# Designing a nanobody against Legionella FlgN

The target is the flagellar protein FlgN from Legionella, or possibly one domain of it. The site combines a loop near its N terminus with a helical surface bearing both hydrophobic and polar side chains.

Target sequence: MAKNNTWYGLNLLPIYVEIVESQLEAAHAQLEKLQAAESQIEGIDPRTLMRLNKLYSSQKMDNWVFFDQCKQWRNSNPNTEQLRLIAYVEKNAAQLDLISRQILVLIESLQQKRRQEMADTGFDWLLKTFSGKSR

Starting nanobody: QVQLVESGGGLVQPGRSLRLSCAASGYSSGFWLMAWYRQAPGKQRELVASITYKGSTNYADSVKGRFTISRDNGKNTVYLQMNSLKPEDTAVYYCNVPLGNYWGQGTQVTVSS

Co-folded model of the target and the binder:
Amino acid sequence: MAKNNTWYGLNLLPIYVEIVESQLEAAHAQLEKLQAAESQIEGIDPRTLMRLNKLYSSQKMDNWVFFDQCKQWRNSNPNTEQLRLIAYVEKNAAQLDLISRQILVLIESLQQKRRQEMADTGFDWLLKTFSGKSR
Amino acid sequence: QVQLVESGGGLVQPGRSLRLSCAASGYSSGFWLMAWYRQAPGKQRELVASITYKGSTNYADSVKGRFTISRDNGKNTVYLQMNSLKPEDTAVYYCNVPLGNYWGQGTQVTVSS
């Protein structure tokens, strides 16, 4: 049930600011790429979609760590600037959660469209085979 | 599943150097931050160094100027170069991914004449 976590002191707060900013920046860029790919479904690599799904599923699963770490920091007698940075981390982690969920929904949609396109191509091949080549 | 495997520990004389390695495997967004901790007998586990995916580093005051953390993102491997080792550096050194709370099994470093 409860995880045996080692929580970090306020000295790591600037590092967590960098991490959440970097993860959010990467997530924004990834969402834009996936949205652009919606109009070019045949260029989408199914293995890439699978890898991205694993990555953003992991990120969604682990996002709680930002909030629990911030809770620990708030209980560590932070100064005013540290409180501002804690709130900044919480805000960006909330955005990261939302964008990660958007990415996962879009990946599923793209996977479904890719599967439909492959099935349609297979059906066309069968029609061509029956109409003249197999006999 | 994330797995962290440390290596490079050993027994060395004071003033000598060791290089620890931590190979990470599996899929995790947590690899954006990797860290080394150490725990001496009877002491609490303490942060030694951390490094972000972009290369930003942080060090405990007790090791600044002597230890260097680095990473190879292509290999998902983090290194700790430990120079000018002192008896007080004797500990089990752990690789850690704070996001997701992943830990290695640890590698013993003993600095003794």
């Amino acid at each position: 049930m409860a995880k045996n976590n080692t929580w970090y002191g306020l000295n790591l707060l600037p590092i967590y600011v960098e991490i959440v900013e970097s993860q959010l920046e990467a997530a924004h860029a990834q969402l834009e790429k996936l949205q652009a790919a919606e109009s070019q479904i045949e260029g989408i690599d199914p293995r890439t979609l699978m890898r991205l799904n694993k990555l953003y599923s992991s990120q969604k699963m682990d996002n709680w760590v930002f909030f629990d770490q911030c809770k620990q920091w708030r209980n560590s007698n932070p100064n005013t600037e540290q409180l501002r940075l804690i709130a900044y981390v919480e805000k960006n982690a909330a955005q990261l959660d939302l964008i990660s969920r958007q990415i996962l929904v879009l990946i599923e949609s793209l996977q479904q469209k890719r599967r439909q396109e492959m099935a349609d191509t297979g059906f066309d091949w069968l029609l061509k085979t029956f109409s003249g080549k197999s006999r | 599943q994330v797995q962290l495997v440390e290596s490079g520990g050993g027994l060395v004389q004071p003033g000598r150097s060791l290089r620890l390695s931590c190979a990470a495997s599996g899929y995790s967004s947590g690899f954006w931050l990797m860290a080394w901790y150490r725990q001496a007998p009877g002491k609490q586990r303490e942060l030694v160094a951390s490094i972000t995916y972009k290369g930003s580093t942080n060090y405990a005051d007790s090791v600044k100027g002597r230890f260097t953390i680095s990473r190879d993102n292509g290999k998902n491997t983090v290194y700790l170069q430990m120079n000018s080792l002192k008896p007080e550096d004797t500990a089990v050194y752990y690789c850690n991914v704070p996001l997701g709370n992943y830990w290695g099994q640890g590698t013993q470093v003993t600095v003794s004449s």

Residues are numbered sequentially along each chain, not by an antibody scheme. Each mutant is made from the best design so far, the incumbent, and compared with it. Every structure and outcome here comes from computation, not from an experiment.

## 1. G100N

Binder G100, in CDR3, only grazes target D62 and V65. What happens when it becomes asparagine?

Result: Predicted binding is essentially unchanged. N100 hydrogen-bonds to target D62, but other contacts disappear, including the bond from binder S29's backbone to target Q23. Gain and loss may cancel, and glycine stays.

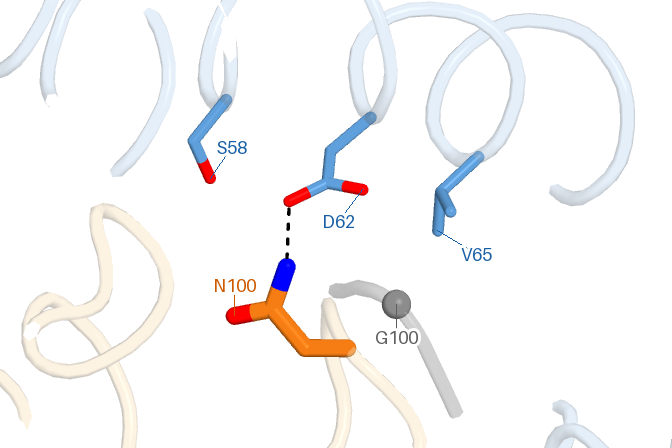
G100N, with the old residue in gray, the new one in orange and target S58, D62 and V65 in blue. Each close-up shows one of several predicted models, with close polar atoms joined by dashes; a bond that most other predictions lack is treated as absent in the text.

## 2. Y27R

How does arginine fare in place of the binder's CDR1 tyrosine Y27?

Result: Predicted binding is reduced. Y27 rests against target K54, whereas the mutant cannot be placed with confidence. Putting a positive charge beside a lysine is a plausible cause.

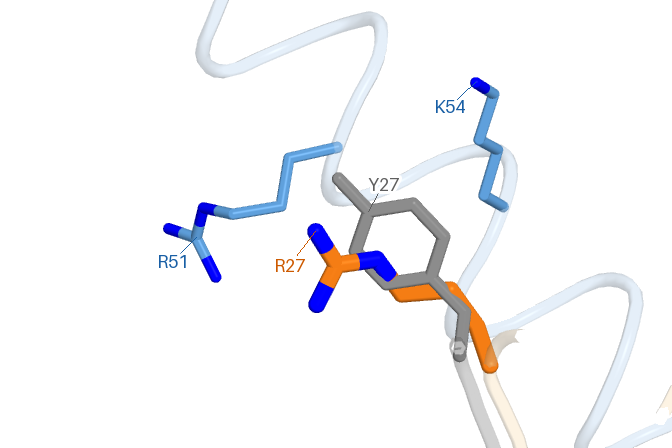
Y27R beside target R51 and K54.

## 3. S56Y

What if the small binder residue S56, in CDR2, grows into tyrosine?

Result: This is expected to hurt. Serine hydrogen-bonds to target E18, and no reliable pose emerges with tyrosine. Both carry a hydroxyl, but the ring probably holds it too far out to keep that bond.

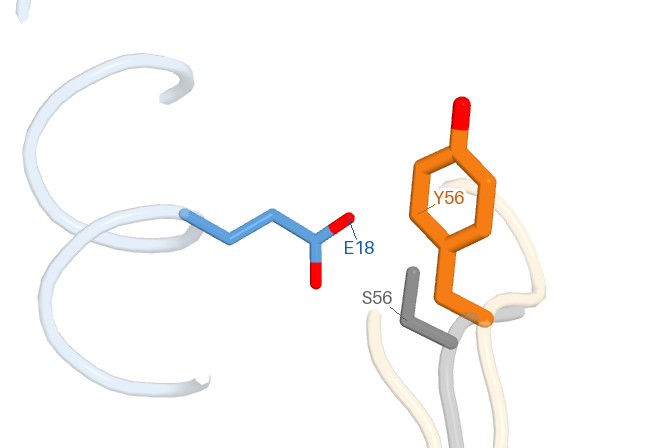
S56Y beside target E18.

## 4. L33E

What does glutamate do in place of binder L33, in CDR1?

Result: The predicted effect is negative. Leucine lies against target I15 and I19. The mutant's placement is uncertain, but burying a carboxylate against these hydrophobic side chains would likely be costly.

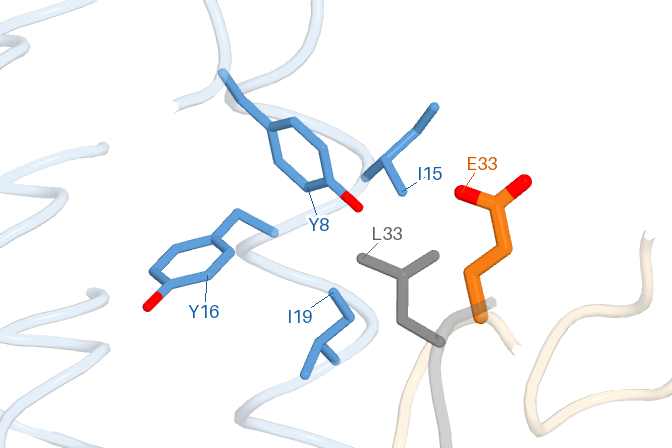
L33E with target Y8, I15, Y16 and I19.

## 5. L99Y

How does tyrosine compare with leucine at binder position 99, in CDR3?

Result: The mutant is expected to be a weaker binder. L99 nestles among target Y16, V65 and F66, while the mutant has no dependable pose. Tyrosine may be too long or too polar for this patch.

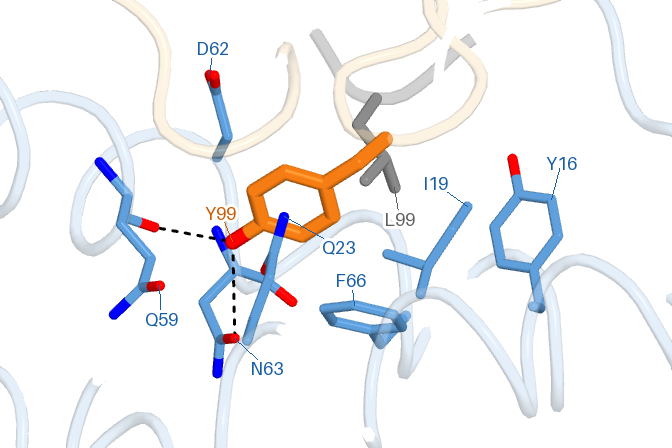
L99Y with nearby target residues, including Y16, I19, D62 and F66.

## 6. T52R

What follows when binder T52, in CDR2, becomes arginine?

Result: It is a predicted loss. Threonine touches target I15, E18 and I19 and hydrogen-bonds to E18. Arginine could in principle pair with that glutamate, but no convincing pose appears, perhaps because the space suits only a short side chain.

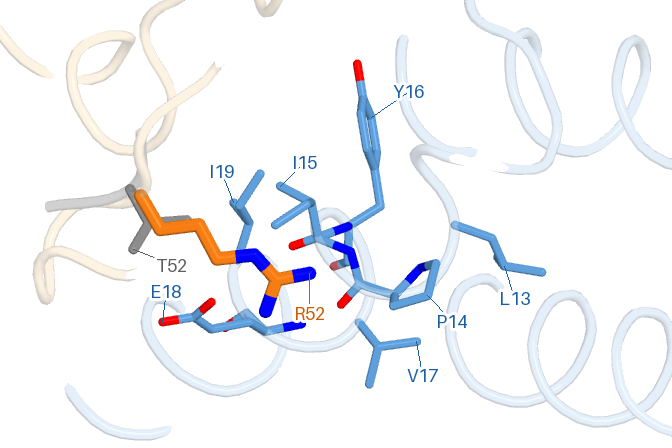
T52R laid onto the earlier design's pose, with target residues including I15, E18 and I19.

## 7. N58Y

What if binder N58, also in CDR2, becomes tyrosine?

Result: Predicted binding is greatly improved, and this mutant becomes the incumbent. Asparagine touches target L12 and I15. Tyrosine keeps only L12, while binder W32 gains contact with target I19. A broad ring may cover the leucine better than a polar amide does, though the contacts alone do not explain the size of the gain.

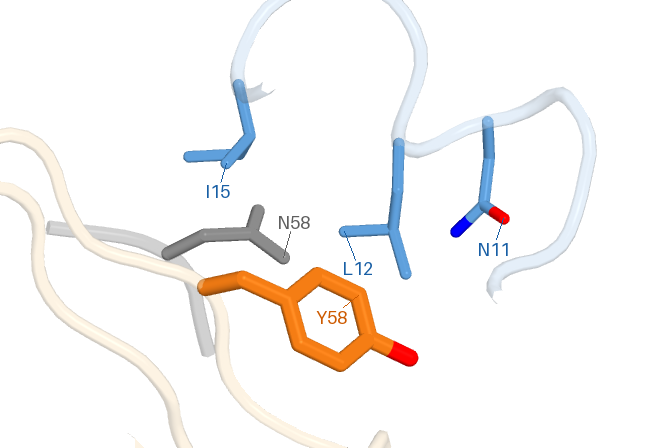
N58Y with target N11, L12 and I15.

## 8. K54L

With Y58 in place, how does leucine fare instead of binder K54, in CDR2?

Result: Predicted binding is sharply reduced. The lysine forms a salt bridge with target E25, which leucine cannot make, and the mutant lacks a trustworthy pose. A positive, polar side chain appears to matter beside this acidic stretch.

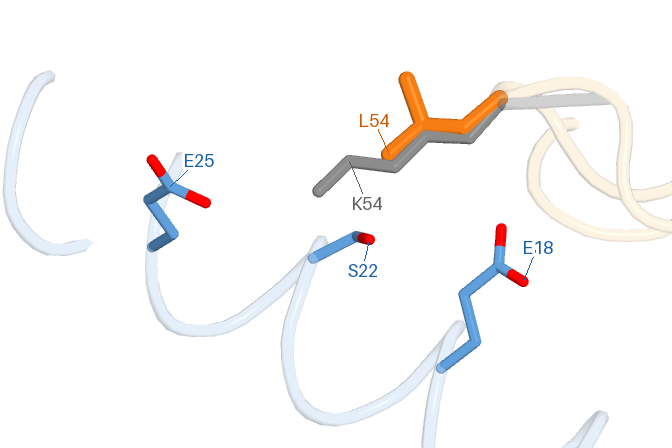
K54L laid onto the earlier design's pose, with target E18, S22 and E25.

## 9. S28I

What does isoleucine do in place of binder S28, in CDR1?

Result: The substitution is expected to help, and it joins N58Y in the incumbent. Serine brushes target L55 and S58, isoleucine brushes only L55, and binder Y27 loses contact with target R51. A hydrophobic neighbor may suit L55, but these contacts offer no clear explanation.

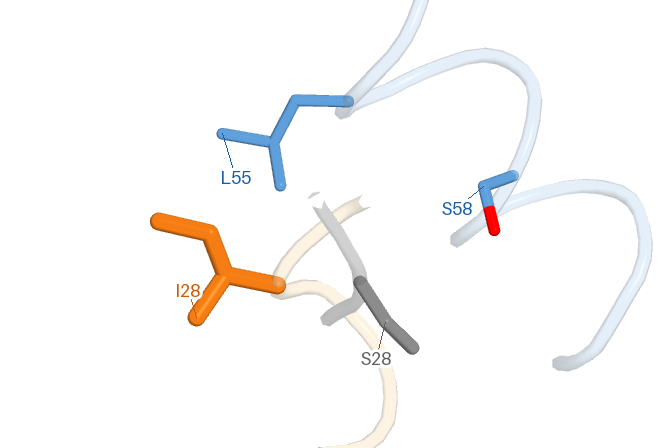
S28I beside target L55 and S58.

## 10. S29L

What happens when the next binder residue, S29, becomes leucine?

Result: The predicted loss is large. In the incumbent, S29 hydrogen-bonds to target S58 and sits against both S58 and Q59. The mutant cannot be positioned reliably. Leucine removes the hydroxyl and probably crowds this polar spot.

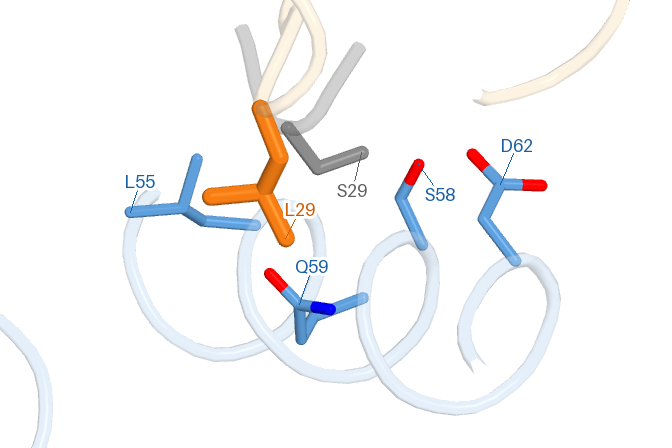
S29L with target L55, S58, Q59 and D62.

## 11. S50Q

How does the longer glutamine compare with binder S50, in CDR2?

Result: Predicted binding is reduced. Serine scarcely reaches target Y8, whereas glutamine leans on it and hydrogen-bonds to it. However, binder Y102 loses its hydrogen bond to target D62, suggesting that making room for glutamine disturbs the fit elsewhere.

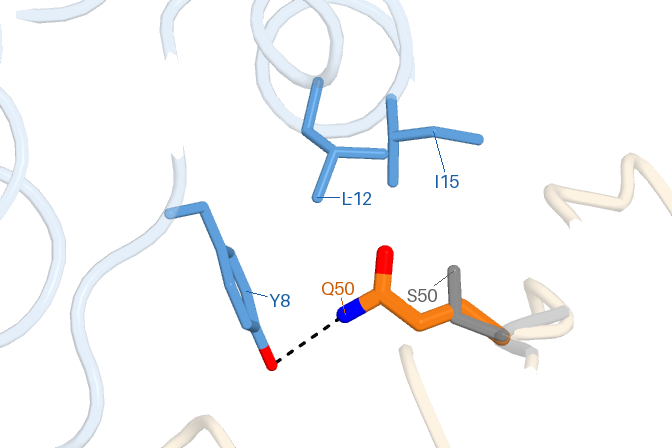
S50Q with target Y8, L12 and I15.

## 12. S56V

Back at binder S56, what does the compact, hydrophobic valine do?

Result: A weaker binder is expected. The hydrogen bond to target E18 is gone, and valine only skims I15 and E18. Together with S56Y, this points to a preference for a small hydrogen-bond donor.

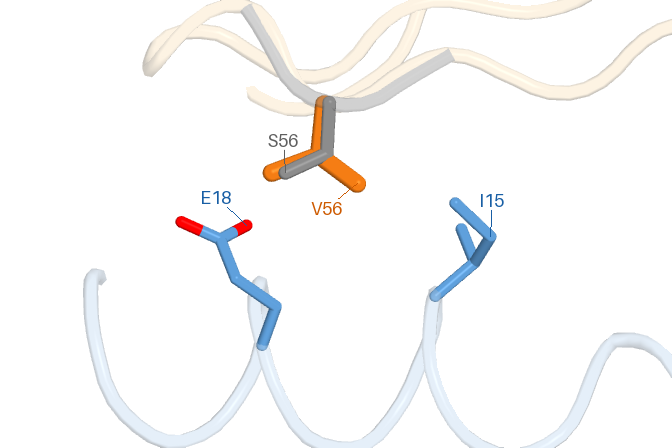
S56V beside target I15 and E18.

## 13. L33M

What if binder L33 becomes methionine, another hydrophobic residue?

Result: The predicted effect is negative. Both side chains meet target Y8, I15, Y16 and I19, but in the mutant binder L99 loses contact with target I19. Since glutamate also fares worse, leucine's branched shape may matter along with its hydrophobicity.

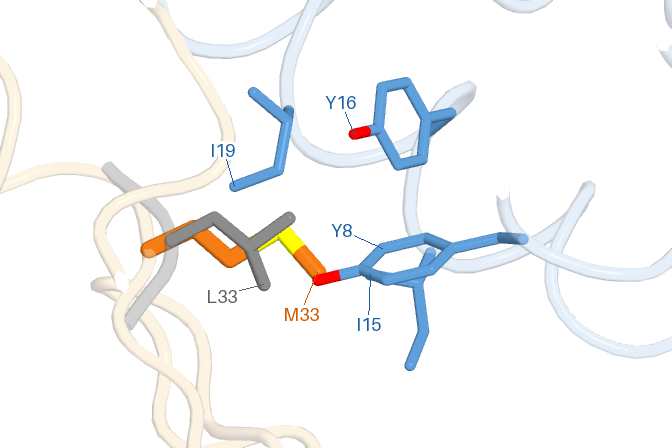
L33M with target Y8, I15, Y16 and I19.

## 14. G100L

How does leucine fare in place of binder G100?

Result: It is expected to hurt a great deal. Leucine presses on target D62, which glycine hardly touches, and binder P98 and L99 gain contacts with target Y8 and Y16, respectively. Meanwhile binder W32 loses target I19, and binder Y102 loses its hydrogen bond to D62. Because asparagine is tolerated in the starting design, the trouble may be hydrophobic bulk beside the aspartate.

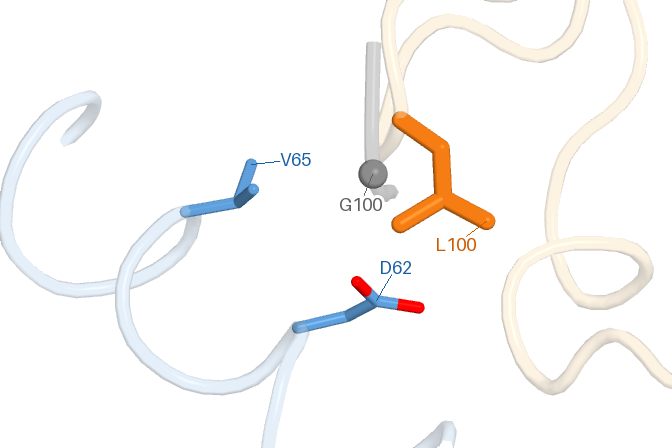
G100L beside target D62 and V65.

## 15. Y58G

What happens when binder Y58 becomes glycine?

Result: A much weaker binder is predicted. Tyrosine lies against target L12, while glycine makes no lasting target contact. A new contact between binder P98 and target Y8 does not compensate. This supports the idea that the ring's cover of L12 is valuable.

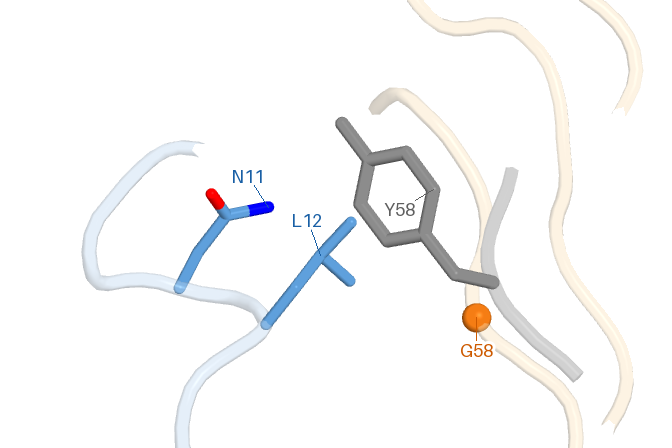
Y58G beside target N11 and L12.

## 16. S50T

What does one extra methyl group do, turning binder S50 into threonine?

Result: Predicted binding is about the same, so serine stays. Threonine hydrogen-bonds to target Y8, which serine only grazes. As with glutamine, a bond to Y8 brings no net predicted gain.

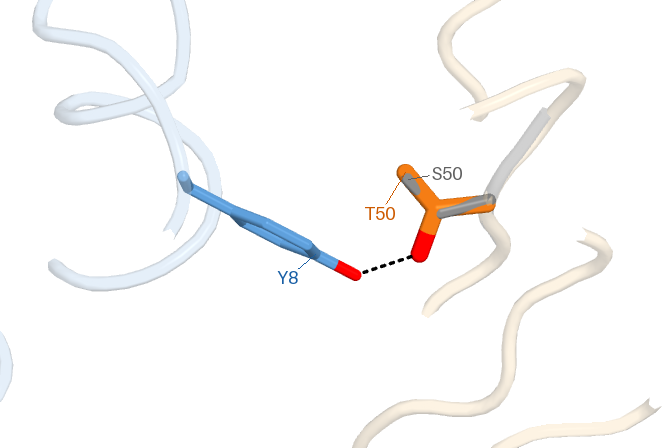
S50T beside target Y8.

## What this target wants from a binder

The best design carries N58Y and S28I. It is expected to be a much stronger binder than the starting nanobody, with moderate confidence in the modelled interface.

Final sequence: QVQLVESGGGLVQPGRSLRLSCAASGYISGFWLMAWYRQAPGKQRELVASITYKGSTYYADSVKGRFTISRDNGKNTVYLQMNSLKPEDTAVYYCNVPLGNYWGQGTQVTVSS

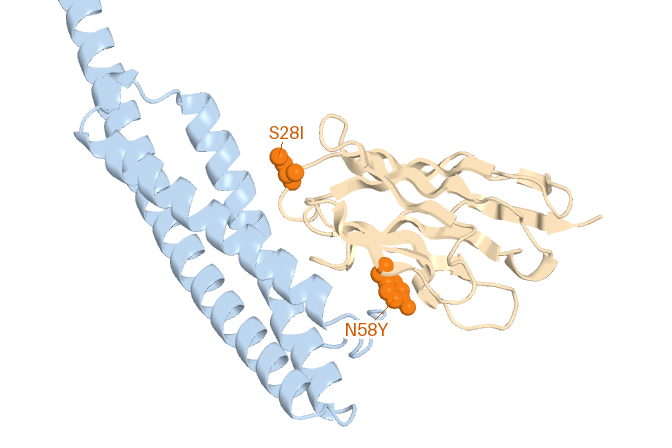
The final complex, with the target in pale blue, the binder in pale orange and the S28I and N58Y side chains as orange spheres.

The predictions favor a hydrophobic center, where binder W32, L33 and L99 gather around target I19, with L99 also reaching V65 and F66. Leucine is preferred to the alternatives tried at 33 and 99. Toward the edges, they favor tyrosine at binder 58 against target L12, tyrosine at 27 against target K54 and, for less clear reasons, isoleucine at 28.

The polar contacts appear to need short hydroxyl side chains: binder S29 for target S58, and binder T52 and S56 for target E18. Lysine is favored at binder 54, although in the final model it touches target E18 and hydrogen-bonds to S22 instead of bridging to E25. Binder Y37, N101 and W103 meet the target's N-terminal loop, and binder Y102 bonds to target D62, but these positions, like W32, are untested.

The predictions argue against a negative charge in the hydrophobic center, arginine beside target K54, and bulkier replacements for the short hydrogen bonders. Leucine at binder 29, 54 or 100 and glycine at 58 bring the largest predicted losses. An added hydrogen bond is not enough by itself: those made from binder 50 and 100 leave predicted binding unchanged or reduced.